# Nanobody design against NblA

The target is NblA, a phycobilisome degradation protein from cyanobacteria. Its binding site is mostly helical, with hydrophobic side chains flanked by polar and charged ones, and extends into loops and the C-terminal tail.

Target sequence: MLIREIVQQALKTRYLTREAEDQLRQLLRSKYDSQDLQAFMNLQNAVMEGQVQQESRPFLDNLLILRDDKLSCI

Starting nanobody (VHH): EVQLVESGGGLVQPGGSLRLSCAASGFTFSSYSMSWVRQAPGKGLEWIGRIDSGGSTKYNPSLQSLVTISRDNSKNTLYLQMNSLRAEDTATYYCARGDGDTVLLYYWGQGTTVTVSS

Predicted starting complex, target first:
Amino acid sequence: MLIREIVQQALKTRYLTREAEDQLRQLLRSKYDSQDLQAFMNLQNAVMEGQVQQESRPFLDNLLILRDDKLSCI
Amino acid sequence: EVQLVESGGGLVQPGGSLRLSCAASGFTFSSYSMSWVRQAPGKGLEWIGRIDSGGSTKYNPSLQSLVTISRDNSKNTLYLQMNSLRAEDTATYYCARGDGDTVLLYYWGQGTTVTVSS
């Protein structure tokens, strides 16, 4: 499964599962092209803007360019 | 608190070189992967590359001949060397913290702006 396919599914459902995150981690360690990197950066932006929720980080309210410890990193 | 502060941006002529710095505080810098990301005016985020805690780098293939990422753990500082700059490299440049194997970047600096005049 390609990075871009995982990203499109997460954008469509507005939800990034732990399984999808694990798959992305593995794929980003191997070979990828610039199209896959752009897709991944689109996902990064969508999470930062609150358009996609992460299963691994529920209740993340202020992700956009955060520089303090108010992220819930328990 | 985690803080990342970029510096070194400015106006540069085409063909020039520039080194950006990112000062890190509030965490054990040497234990984390660090990334550079840029955003051209009116465009989306573009990943430049990352450097892990052991110093191994990985780059966006479209940029790898133009950039070099390095770190100095004794100074808690991340660097981005850019060469042969073009107008299309005009952007705000951000450093961001990775967490070893995490795929998403959670801590970002405010960015430093590079303008390449044509």

Numbering is sequential along each chain, not by an antibody scheme. All structures and binding changes here are computational predictions, not experimental observations.

Initially, binder framework residues V37, L45, W47 and W108 cover a target helix around M41, while CDR3 reaches target residues including E21, F40, Q44 and R57. Each variant is compared with the parent sequence, the best design up to that point.

## 1. Y106K

Y106K, in CDR3, improves predicted binding relative to the parent sequence and is carried forward. Tyrosine hydrogen-bonds to target Q54 and R57 and lies against R57 and L60. Lysine keeps only the packing against R57, despite their like charges. The pose shifts, however, and binder T102 gains hydrogen bonds to target E21 and Q54, so the benefit may be indirect.

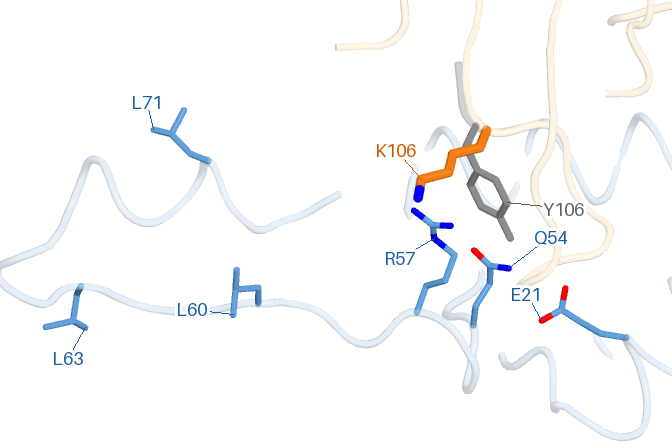
Y106K, with the old side chain in gray, the new one in orange and target residues, including E21, Q54, R57 and L60, in blue. Only one of the repeated predictions is pictured each time, with dashes for its possible hydrogen bonds; the text goes by what most predictions agree on, which may be fewer bonds.

## 2. T102F

For modelled binding, the CDR3 replacement T102F is very harmful. Threonine hydrogen-bonds to target E21 and Q54 and touches R57, whereas the variant cannot be placed reliably. Phenylalanine lacks the hydroxyl and is probably too bulky for this polar spot.

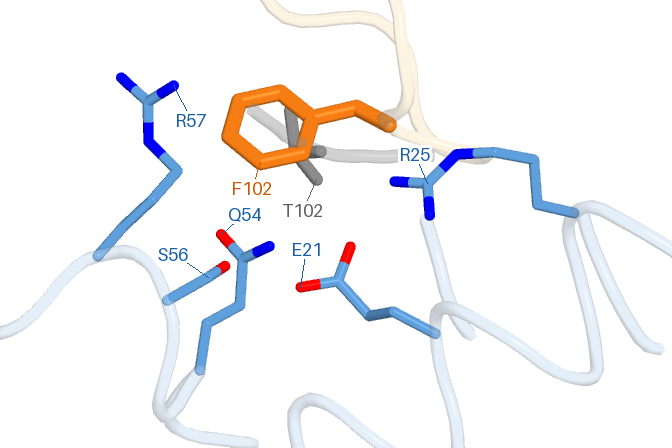
T102F laid onto the parent's pose, near target E21, Q54 and R57.

## 3. K106D

K106D greatly weakens predicted affinity. The CDR3 lysine rests against target R57, so an acid might seem a better partner, yet the aspartate variant has no dependable pose. Simple charge pairing does not explain this result.

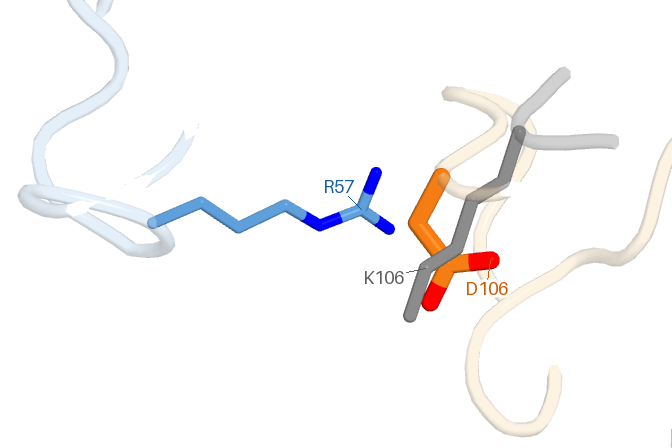
K106D beside target R57.

## 4. D101Q

The D101Q variant is predicted to bind worse and is dropped. This CDR3 aspartate only grazes target E21, R25 and S56. Glutamine makes a backbone hydrogen bond to R25 and contacts L60 and I65, so the contacts offer no clear reason for the loss.

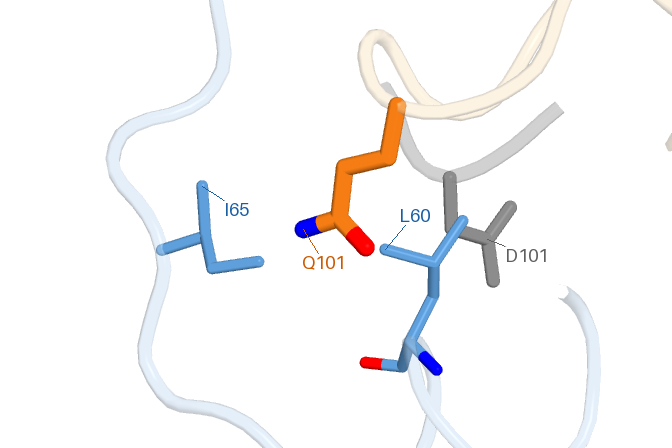
D101Q near target L60 and I65, with the old binder laid onto the new pose.

## 5. L105Q

As a result of L105Q, much of the computed affinity is lost. In the parent sequence, this CDR3 residue makes a backbone hydrogen bond to target Q44; with glutamine, the binding mode is uncertain. Glutamine has the same backbone, so leucine may help by holding the loop in shape.

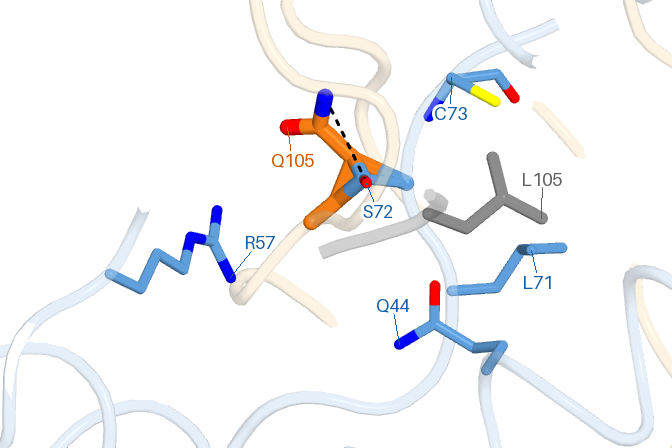
L105Q with target Q44, R57 and L71 to C73.

## 6. V103Y

With V103Y in CDR3, predicted binding is far weaker than for the parent sequence. Valine nestles among target E21, L24, R25 and F40 and makes a backbone hydrogen bond to E21. No convincing complex emerges with tyrosine, whose ring probably overfills that space.

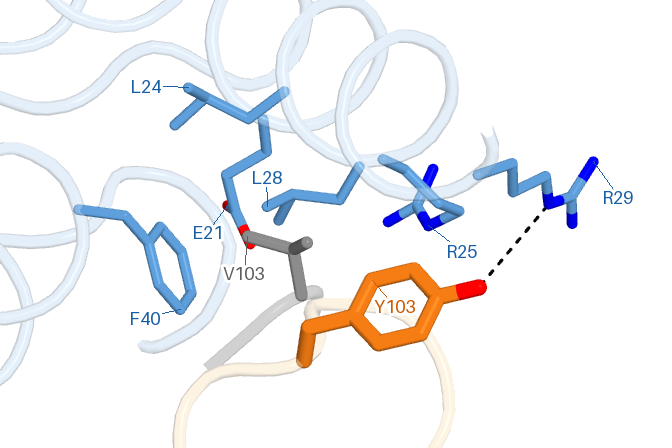
V103Y among target E21, L24, R25 and F40.

## 7. L104Q

L104Q is severely detrimental to modelled binding. This CDR3 leucine sits against target F40, Q44, V47 and Q54, while the variant finds no reliable placement. A polar amide is likely a poor match for the nonpolar surface of F40 and V47.

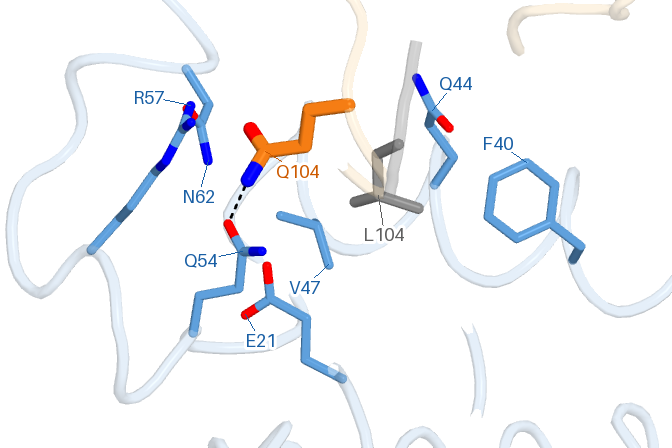
L104Q with target F40, Q44, V47 and Q54.

## 8. Y107L

Y107L, at the end of CDR3, sharply lowers predicted affinity. Neither residue makes lasting contact with the target, so direct interactions do not explain it. The tyrosine may support the loop from within the nanobody.

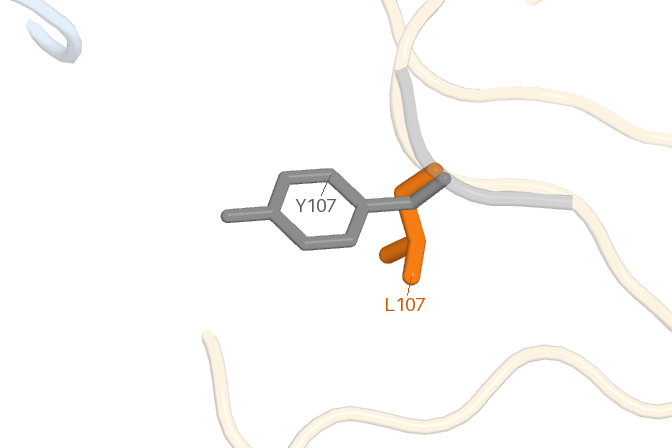
Y107L, with the old binder laid onto the new pose and no target residue close enough to draw.

## 9. L105Y

The L105Y variant is dropped, as it is expected to bind far worse. Leucine's backbone hydrogen bond ties CDR3 to target Q44, but the tyrosine variant has no well-defined pose. Like glutamine, an aromatic ring may disturb the local loop geometry.

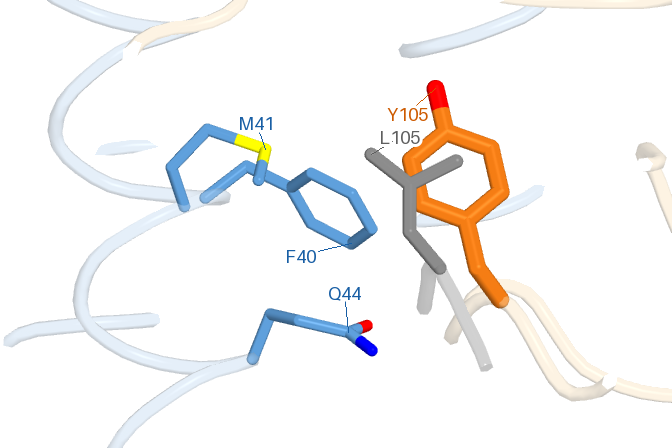
L105Y near target F40, M41 and Q44.

## 10. K58L

K58L, in CDR2, brings a large loss of computed affinity. Lysine hydrogen-bonds to the backbone of target L28 and S30 and leans on target Y32. Leucine keeps the Y32 contact, but its side chain cannot donate hydrogen bonds, which plausibly accounts for the loss.

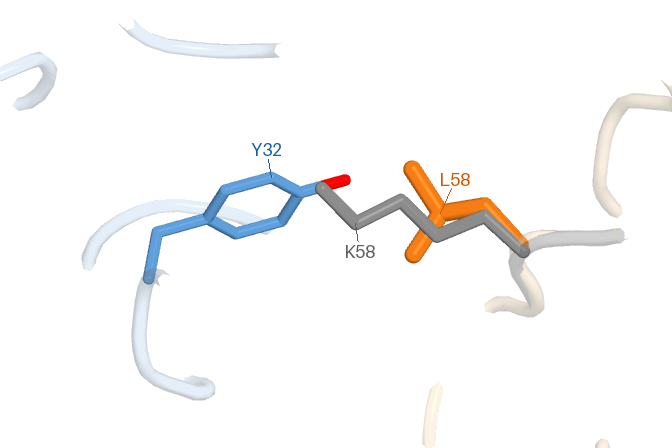
K58L beside target Y32, with the old binder laid onto the new pose.

## 11. V103T

For V103T, the prediction is much weaker binding than the parent sequence. Threonine is about the size of the CDR3 valine, yet the variant cannot be positioned with confidence. Together with V103Y, this suggests that the space by target L24 and F40 needs a side chain both compact and nonpolar.

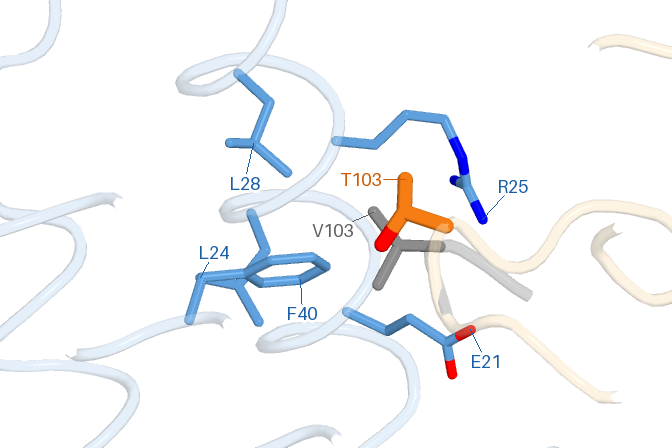
V103T among target E21, L24, R25, L28 and F40.

## 12. D101S

For modelled binding, D101S in CDR3 is beneficial, and it joins Y106K in the parent sequence. Where aspartate only brushes the target, serine makes a backbone hydrogen bond to R57, and binder R50 gains contact with target I74. Since glutamine fares worse here, removing the charge is not enough; serine's small size may let the loop settle better.

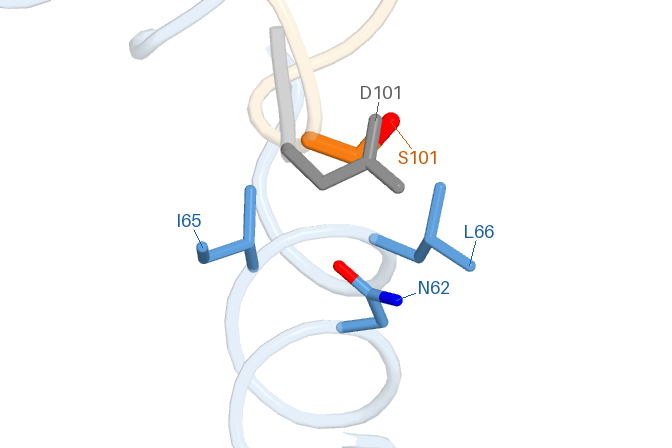
D101S near target N62, I65 and L66, with the old binder laid onto the new pose.

## 13. L104Y

L104Y strongly reduces predicted affinity. The CDR3 leucine's fit against target F40, Q44, V47 and Q54 gives way to an uncertain binding mode. Tyrosine offers hydrophobic surface too, but is probably too long and rigid.

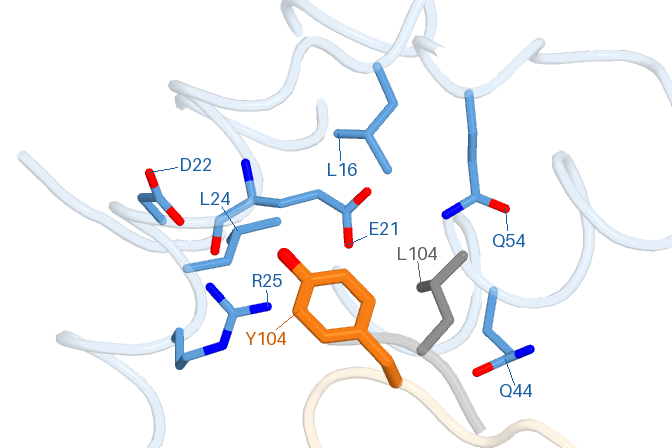
L104Y laid onto the parent's pose, near target L16, E21, Q44 and Q54.

## 14. T102F

The T102F variant, now made alongside S101, is again predicted to bind far worse and is dropped. Threonine still hydrogen-bonds to target E21 and Q54 in this parent sequence, and phenylalanine again yields no trustworthy pose. The smaller CDR3 neighbor does not appear to make the ring acceptable.

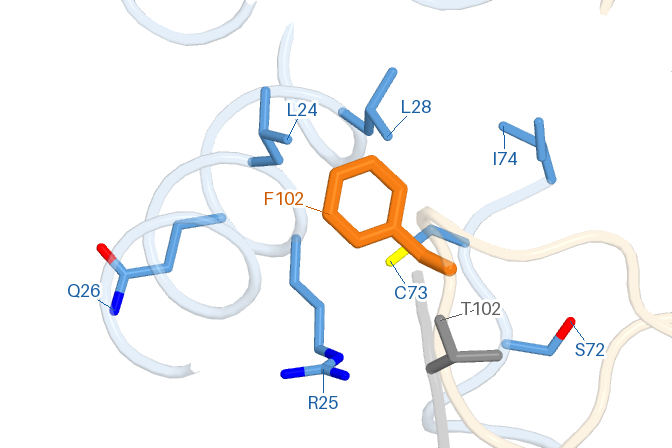
T102F laid onto the parent's pose, near target L24, R25, L28 and S72 to I74.

## 15. L105M

As a result of L105M in CDR3, computed affinity falls steeply. Methionine keeps the backbone hydrogen bond to target Q44 but trades leucine's contact with I74 for M41 and Q44. The pose shifts: binder T102 and K106 gain contact with target R57, while binder W47 and R50 lose I74, and R50 loses its hydrogen bond to the target S72 backbone. Releasing the tail may outweigh the gains, consistent with leucine helping to position the loop.

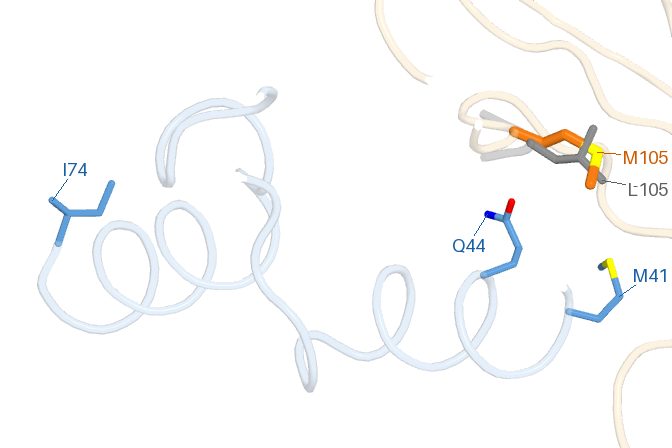
L105M with target M41, Q44 and I74.

## 16. G98R

G98R, at the start of CDR3, weakens predicted binding relative to the parent sequence. Glycine hardly reaches target S72. Arginine hydrogen-bonds to it, forms a salt bridge with D69 and touches I74, but also approaches the positively charged target R25. Binder Y32 loses its packing against target D69, and binder S101 its bond to R57. These costs may exceed the benefits.

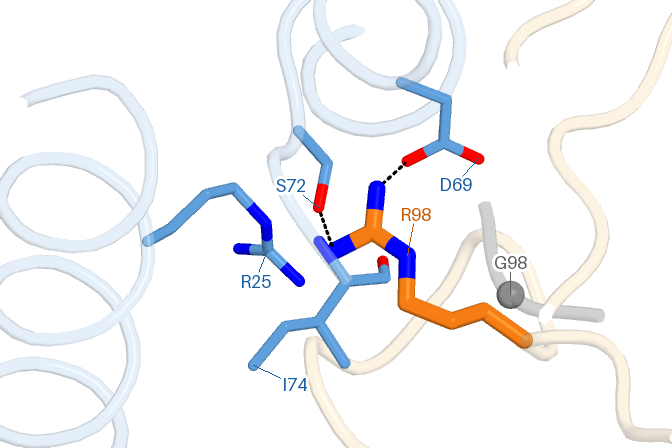
G98R among target R25, D69, S72 and I74.

## 17. L104H

L104H does great harm to modelled binding. The CDR3 leucine covers target F40 and V47, whereas the histidine variant has no credible placement. As with glutamine and tyrosine, a more polar side chain of different shape seems unable to stand in for it.

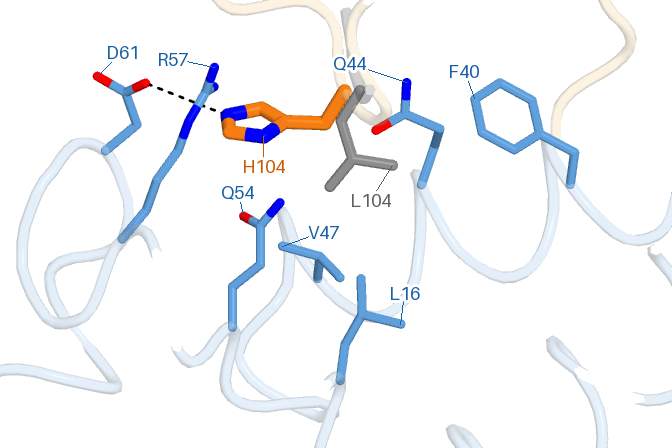
L104H with target F40, Q44, V47 and Q54.

## What the target wants from a binder

The best design carries Y106K and D101S. It is predicted to bind far better than the starting nanobody, with moderate confidence in the modelled interface.

Final sequence: EVQLVESGGGLVQPGGSLRLSCAASGFTFSSYSMSWVRQAPGKGLEWIGRIDSGGSTKYNPSLQSLVTISRDNSKNTLYLQMNSLRAEDTATYYCARGDGSTVLLKYWGQGTTVTVSS

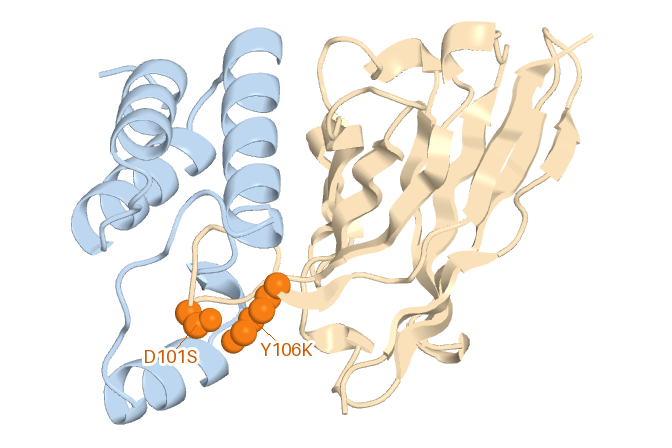
The final complex, with the target in pale blue, the binder in pale orange and the side chains from D101S and Y106K as orange spheres.

The predictions favor a closely fitted CDR3: small, polar T102 for target E21 and Q54, compact, nonpolar V103 by L24 and F40, and aliphatic L104 over F40 and V47. They prefer leucine at 105, bonded through the backbone to target Q44 and touching I74. Around this core they favor serine at 101, lysine at 106 and tyrosine at 107, although the last two make no steady target contact in the final model.

Outside CDR3, hydrophobic framework residues cover target L37, M41 and M48, and binder R50 holds the target's tail, though no variant tests these positions. Lysine is preferred to leucine at binder position 58, even though its hydrogen bonds are absent from the final model.

The predictions disfavor aromatic rings at binder positions 102 to 105, polar side chains at 103 to 105, methionine at 105 and aspartate at 106. They also disfavor arginine at 98 and glutamine at 101, where new local contacts come with weaker computed binding overall.